# Designing a binder for an alanine N-acetyltransferase, one replacement at a time

The target is the ribosomal-protein-alanine N-acetyltransferase of *Ligilactobacillus equi*, and the binder is a 63-residue minibinder.

Target sequence: MMMIATFKEFKQKIIRNIFQNQNQLQFASRRLTWAGHEYLLCRAVIPDIAEMLEIQRQVYGGQVPWNEEVFRKELSQKKAHLYLVVRYHDELVAFAGIDLERNPKQAHITNIAVLPQYQGRKIGTMLMELLLTQAQDAGCHLVSLEVATKNQVAQQLYRTLGFRVVKVQTNYYLPEGEDAYLMEKELRRRGTN

Starting binder sequence: MISKNGTYSTPKEKVAAFVARDESGRVVAAKAYAFDRKTLEEERELPVKLIDRGGQVEVIVDE

The structures here are computed, and so is every effect described: each is judged from how a structure-predicting model rates the interface, not from a laboratory measurement.

## The third strand, facing the target's helices

Start with two replacements on the binder's third strand, Ala29Lys and Phe35Ile. Ala29 only grazes the target's Phe7, and Phe35 has no lasting contact. Does this pair help or harm the binder's predicted binding?

It harms it, by a clear margin in the prediction, so the starting design remains the working design. The model does not settle on a trustworthy placement for the changed binder, so there are no new contacts to read. One possible reason is that a charged lysine suits the neighborhood of the target's greasy Phe7 poorly, but the pair cannot be split here.

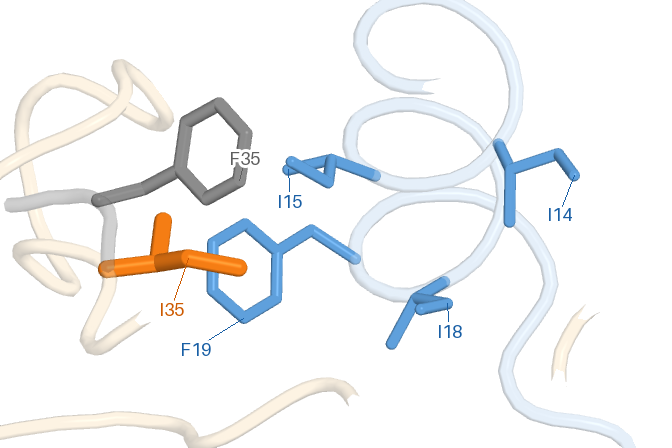
Close-up of Phe35Ile, with the old side chain in gray, the new one in orange and the target's Ile14, Ile15, Ile18 and Phe19 in blue. Dashes in these pictures mark polar contacts in a single prediction; the text goes by what most predictions agree on, which may be fewer bonds.

## The first two strands and the greasy helix face

Now take Lys4Val on the first strand together with Ala20Glu on the second. Neither Lys4 nor Ala20 holds a steady contact with the target. Should this pair be prioritized when choosing which binders to make?

Yes, prioritize it: predicted binding rises by a large step, and both replacements carry forward into the working design. Val4 now packs against the target's Ile18, while Glu20 still touches nothing steadily. Nearby, the binder's Thr7 packs against the target's Gln22, and Ser9 and Lys14 each hydrogen-bond to it. A plausible reason is that valine, being greasy, suits Ile18 better than a charged lysine does. Glu20's share is unknown.

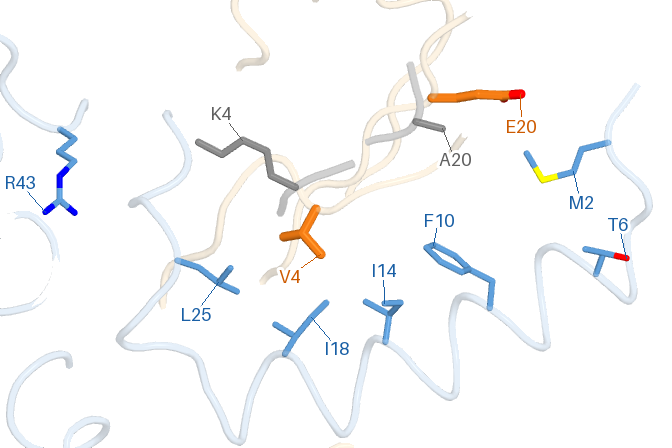
Close-up of Lys4Val and Ala20Glu, with the target's Met2, Thr6, Phe10, Ile14, Ile18, Leu25 and Arg43.

The next round pairs Phe18Ser, on the second strand, with Leu40His, in a loop. In the working design, Phe18 packs on the target's Ile18 and Leu40 packs on its Phe19. How would swapping both for polar residues change the interaction?

It would weaken it severely, according to the prediction, and the working design stays as it was. The model finds no dependable placement for this variant. Both replacements remove greasy surface that had met greasy target residues, which probably matters, though the round cannot say which loss counts more.

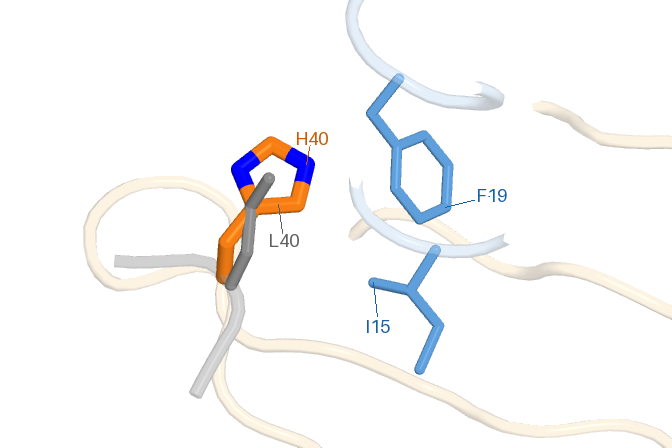
Close-up of Leu40His, with the variant laid onto the earlier design's pose and the target's Ile15 and Phe19 shown.

## The far strands and the tail

Glu43Phe lies on the fourth strand and Lys49Arg on the fifth. Glu43 forms a salt bridge with the target's Lys11, whereas Lys49 sits near the target's Arg31, positive beside positive. With both replaced, would the binder be expected to hold the target more firmly?

No, about as firmly as before, so neither replacement is kept. Phe43 makes no steady contact, and the salt bridge is gone. Arg49 packs against Arg31 but still sets like charge beside like charge. The binder's Asp62 also moves out of its uneasy closeness to the target's Glu38. Perhaps these small losses and gains cancel.

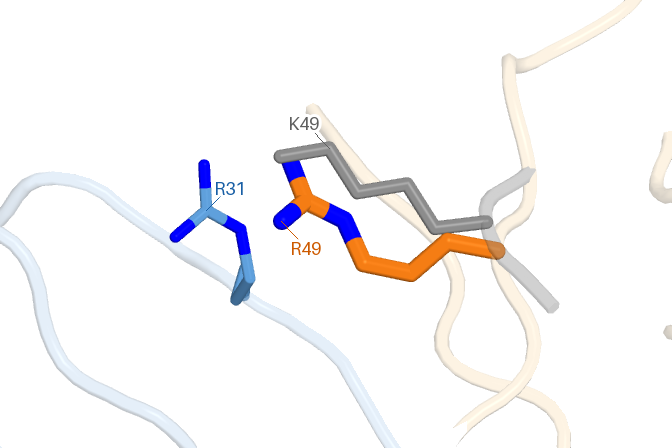
Close-up of Lys49Arg, with the target's Arg31.

Val28Leu, on the third strand, comes next with Asp62Glu, in the loop near the binder's end. Val28 touches nothing steadily. Asp62 packs on the target's Arg31 but also sits near Glu38, another acid. Does the pair hurt predicted binding?

No, it helps, plainly though not hugely, and both replacements join the working design. Leu28 still has no steady contact. Glu62 keeps the packing on Arg31 and adds a salt bridge to it. Elsewhere, the binder's Arg53 gains packing on the target's Cys42 and a salt bridge with Asp48, though it also nears the like-charged Arg87; Glu63 loses its backbone pairing with Arg31. The longer acid may simply reach Arg31 better, but Leu28 arrives with it, so the credit stays shared.

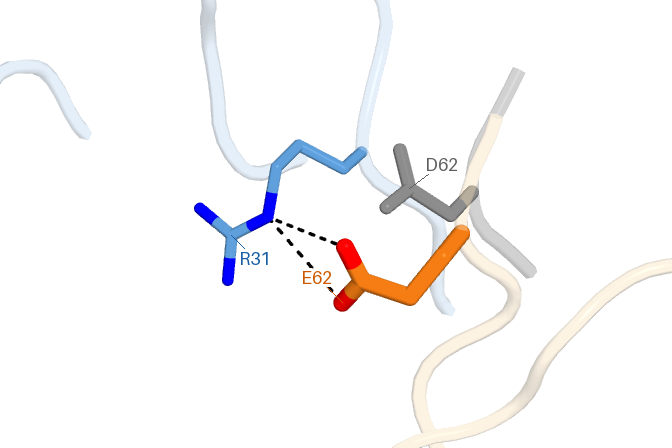
Close-up of Asp62Glu, with the target's Arg31.

## Around Asp137 and Phe19

Consider Ser9Lys on the first strand with Leu40Trp in the loop. Ser9 hydrogen-bonds to the target's Gln22 and Asp137. Leu40 packs on the target's Arg16 and Phe19, and its backbone hydrogen-bonds to Gln12. Does this pair help or harm?

It harms, and the predicted loss is large; the working design is unchanged. Yet the new side chains look busy: Lys9 forms a salt bridge with Asp137 and packs on Phe19, and Trp40 packs on Ile15, Arg16 and Phe19. What disappears is Asn5's backbone hydrogen bond to the target's Gln26 and Thr7's contacts with Gln22. The bulkier side chains may disturb the first strand, but the contacts alone do not settle it.

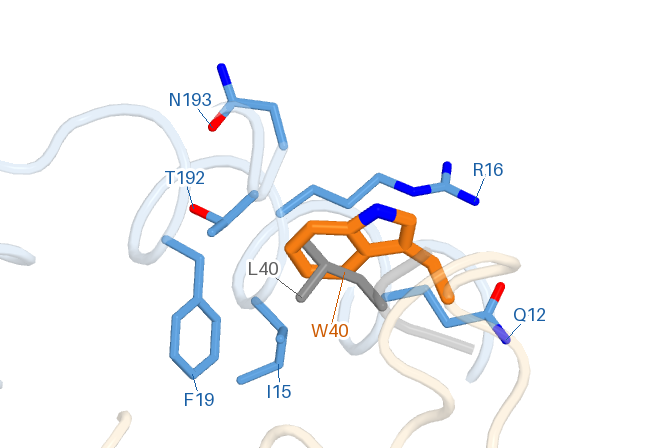
Close-up of Leu40Trp, with the target's Gln12, Ile15, Arg16, Phe19, Thr192 and Asn193.

## The second strand, and the last one

Return to position 18 with Phe18Leu, now joined by Glu58Ile on the sixth strand. Phe18 packs on the target's Ile18, and Glu58 packs on and hydrogen-bonds to its Ser29. Is this pair worth prioritizing?

Yes: predicted binding rises clearly, and both replacements are carried forward. Leu18 packs on the target's Phe7 and Phe10, and the binder's Ile2 gains packing on Thr6, Phe7 and Phe10. Ile58 makes only glancing contact with Ser29 and Cys42, and the contacts of Thr7 and Ser9 with Gln22 vanish. A smaller greasy side chain may leave room for Ile2 beside those rings. Whether Glu58Ile helps remains open.

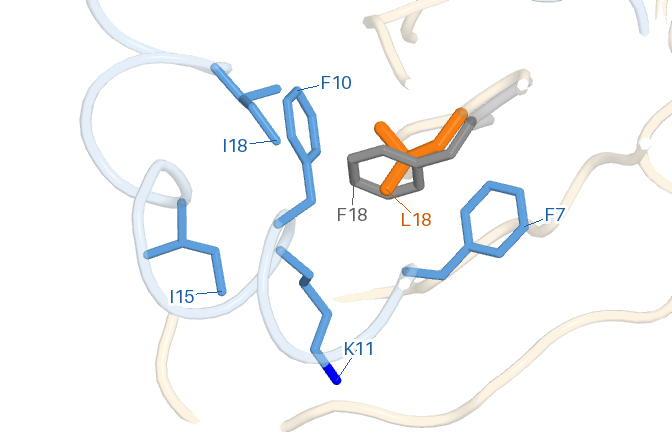
Close-up of Phe18Leu, with the target's Phe7, Phe10, Lys11, Ile15 and Ile18.

## Arg31 and its surroundings

Tyr33Lys, on the third strand, is tried with Glu62Gly. Tyr33 packs on the target's Lys11; Glu62 packs on Arg31 and forms a salt bridge with it. How would the pair change the interaction?

It would weaken it greatly, by the model's estimate, so the working design stands. Lys33 finds no steady contact, and Gly62 merely brushes Arg31. Asn5 loses its backbone hydrogen bond to Gln26, and Glu63 its packing on Arg31 and Leu32. Losing the negative charge that answers Arg31 is a likely cost, although lysine beside Lys11 could contribute too.

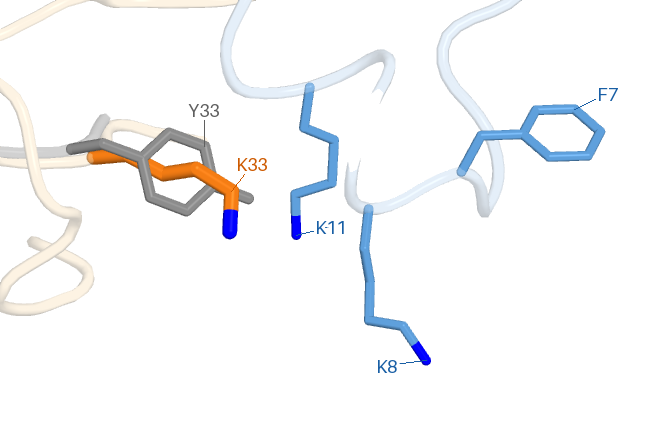
Close-up of Tyr33Lys, with the target's Phe7, Lys8 and Lys11.

Now Arg53Asn, on the fifth strand, meets Glu62Arg. Arg53 packs on the target's Cys42 and Arg87, forms a salt bridge with Asp48, and hydrogen-bonds through its side chain to the backbone of Arg43. Glu62 still holds Arg31. Would the changed binder be predicted to grip more firmly?

No, far less firmly, and neither replacement is kept. Asn53 reaches nothing steadily. Arg62 gains a salt bridge with Glu38 but sits beside the like-charged Arg31. Glu63 gains a salt bridge with Arg30 and backbone pairing with Arg31, which evidently does not compensate. The likeliest reason is charge: one salt bridge is lost at each position, though their separate costs are unknown.

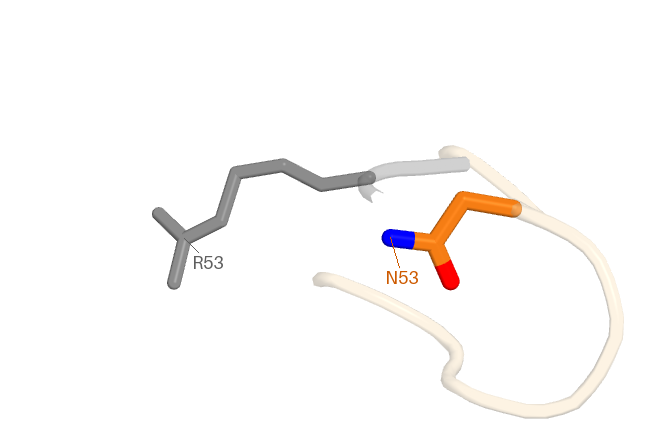
Close-up of Arg53Asn, with the old binder laid onto the new pose and no target residue close enough to be drawn.

## Asp137 again, and the sheet's edges

Ser9Tyr is paired with Lys14Phe, on the second strand. Ser9 hydrogen-bonds to the target's Asp137. Lys14 forms a salt bridge with the same Asp137 and packs on Phe19, despite the nearby positive Arg190. Does the pair hurt predicted binding?

Yes, badly, and the working design does not change. No reliable placement emerges, so the new contacts cannot be described. Phenylalanine cannot supply the positive charge that Lys14 offers Asp137, which may be part of the trouble; the extra bulk at position 9 may be another.

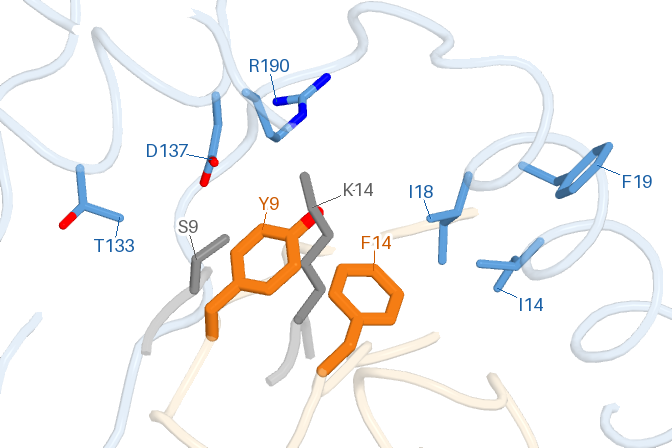
Close-up of Lys14Phe and Ser9Tyr, with the target's Ile14, Ile18, Phe19, Thr133, Asp137 and Arg190.

Tyr33Lys returns, this time with Ile60Val on the sixth strand. Tyr33 packs on the target's Lys11, and Ile60 on its Arg30 and Leu40. Does this combination help or harm?

Neither, really: predicted binding is about the same, and the working design is retained. Lys33 again has no steady contact, while Val60 keeps Arg30 and Leu40 and adds Ser29. Ile2 loses its packing on Thr6, Phe7 and Phe10. Valine is still greasy, which probably explains why position 60 tolerates it. The result also hints that Tyr33Lys was not the main cost when it came with Glu62Gly.

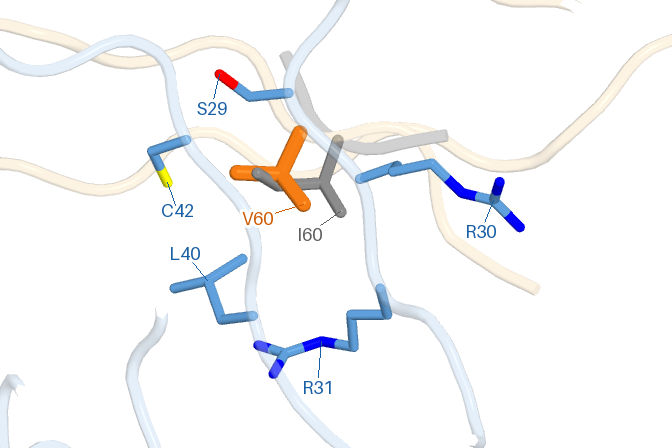
Close-up of Ile60Val, with the target's Ser29, Arg30, Arg31, Leu40 and Cys42.

Val19Ile, on the second strand, joins Val61Asp, on the sixth. Val19 barely meets the target's Phe7. Val61 packs on Arg30 and pairs through its backbone with Ser29 and Arg31. Should this pair be prioritized?

No, deprioritize it: predicted binding falls a long way, and the working design holds. Ile19 is as marginal as Val19. Asp61 gains a salt bridge with Arg30 but keeps backbone pairing only with Arg31. Thr7 and Ser9 regain contacts with Gln22, yet Ile60 loses its packing on Arg30 and Leu40, and Glu62 its salt bridge with Arg31. Perhaps the new acid competes for the positive charges that its neighbor already uses.

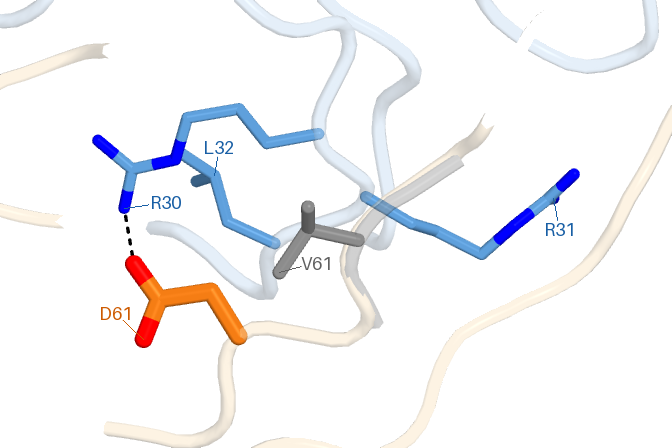
Close-up of Val61Asp, with the old binder laid onto the new pose and the target's Arg30, Arg31 and Leu32.

## Phe7 and the first strand

Ala29Lys comes back, accompanied by Val19Phe. In the working design Ala29 packs on the target's Phe7, and Val19 just reaches it. How would the pair change the interaction?

It would weaken it, plainly, in the prediction; nothing is carried forward. Neither Lys29 nor Phe19 of the binder makes a steady contact. Leu18 gives up the target's Phe7 and Phe10 for Ile15, and Ile2 loses Thr6. Ala29Lys has now accompanied a predicted loss with two different partners, consistent with a charged residue being unwelcome near Phe7.

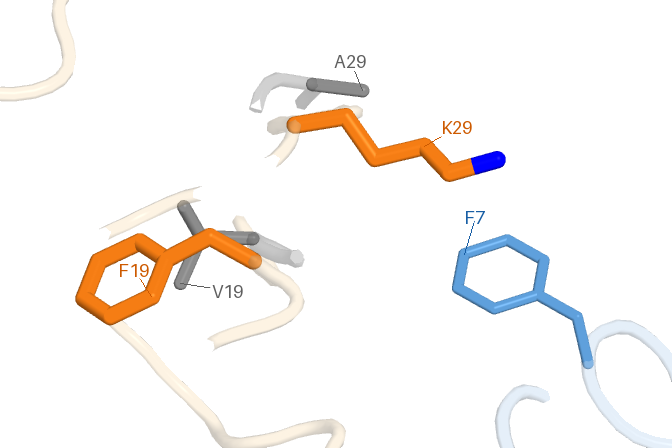
Close-up of Ala29Lys and Val19Phe, with the target's Phe7.

Two first-strand replacements follow, Ile2Val and Gly6Phe. Ile2 packs on the target's Thr6, Phe7 and Phe10; Gly6 lies lightly against Gln26, Phe27 and Ala28. Would the binder be expected to hold more firmly with both?

No, much less firmly, so the working design stays. The model offers no credible placement. Replacing glycine with a large ring where the strand runs close to the target is the more suspect change, but Ile2Val is not cleared.

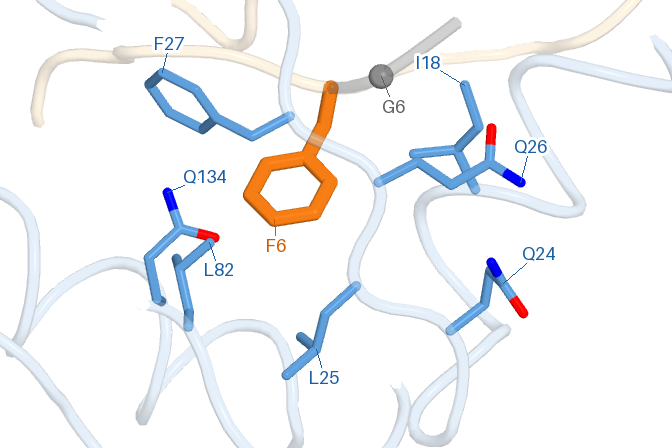
Close-up of Gly6Phe, with the target's Ile18, Gln24, Leu25, Gln26, Phe27, Leu82 and Gln134.

Tyr8His, on the first strand, is tried with Leu18Ala, on the second. Tyr8 packs on the target's Phe27, Ala28 and Arg30, and Leu18 on its Phe7 and Phe10. Does the pair hurt predicted binding?

Yes, heavily, and both replacements are dropped. His8 keeps all of Tyr8's packing and adds hydrogen bonds to Arg30 and to the backbone of Ala28. Ala18 packs on Phe10 and Ile14, but the whole binder shifts: Ile2 trades Thr6 and Phe7 for Ala5, Glu9 and Lys13, and Asn5 loses its backbone bond to Gln26. Alanine may be too small to fill leucine's place, though histidine's part is not isolated.

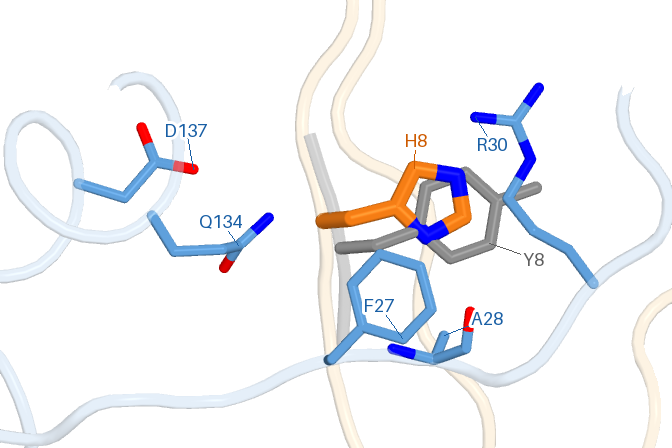
Close-up of Tyr8His, with the target's Phe27, Ala28, Arg30, Gln134 and Asp137.

## The sixth strand beside Leu40

Gly54Glu, in a loop, is paired with Ile60Asn. Gly54 only skims the target's Pro47, while Ile60 packs on Arg30 and Leu40. Does the pair help or harm?

It harms, with a large predicted drop, and the working design is kept. Glu54 skims Pro47 just as glycine did. Asn60 packs on Ser29 and Arg30 and hydrogen-bonds to Arg30's backbone, but it no longer packs on Leu40, even though the binder's Ile51 now does. A polar side chain probably suits that greasy neighbor less well than isoleucine or valine.

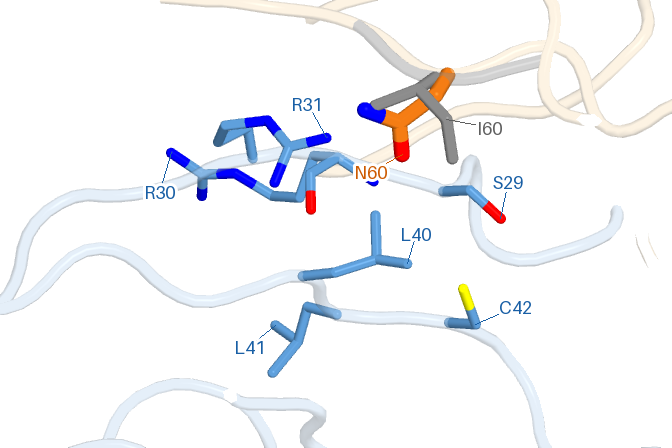
Close-up of Ile60Asn, with the target's Ser29, Arg30, Arg31, Leu40, Leu41 and Cys42.

The best design overall is therefore the working design that took shape with Phe18Leu and Glu58Ile. It also carries Lys4Val, Ala20Glu, Val28Leu and Asp62Glu, and it is predicted to bind far better than the start.

Final binder sequence: MISVNGTYSTPKEKVAALVERDESGRVLAAKAYAFDRKTLEEERELPVKLIDRGGQVIVIVEE

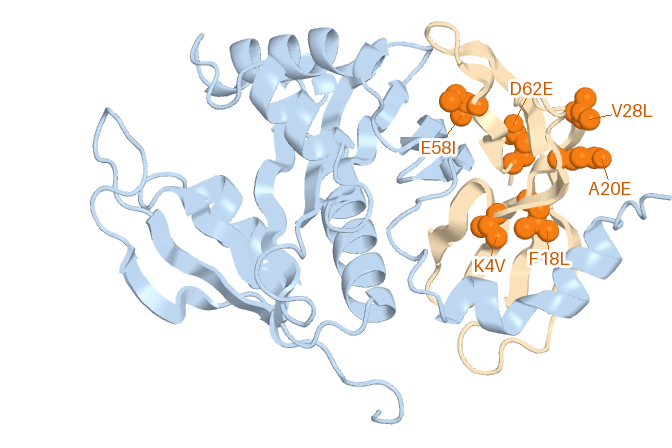
The whole final complex, with the target in pale blue, the binder in pale orange and the side chains that differ from the start as orange spheres.

## What this target wants from a binder

The predictions favor a greasy patch against the target's helices. Binder positions 2, 4, 18 and 29 meet Thr6, Phe7, Phe10 and Ile18 there. Position 18 favors leucine; serine and alanine both appear in large losses, each with a partner change. Position 4 appears to suit valine, and position 29 is better small than charged. Leucine at position 40 packs on Phe19, and both histidine and tryptophan there accompany large losses.

Along the target's strands, charge should be matched. Glutamate at binder position 62 answers Arg31, and glycine or arginine there goes with steep predicted losses. Arg53 answers Asp48, and Lys14 answers Asp137; keeping both is the cautious choice, since each was replaced only alongside another change. Ser9 also serves Asp137, and neither lysine nor tyrosine improves on it in the pairs tried.

On the sixth strand, position 60 wants a greasy side chain, isoleucine or valine, beside Leu40, and position 61 is safer as valine than as aspartate. Position 33 seems more forgiving. Avoid bulk at Gly6, polar residues in the greasy patch, and new charges that crowd an existing salt bridge. Because the replacements came in pairs, these are leanings in the predictions, not proven rules.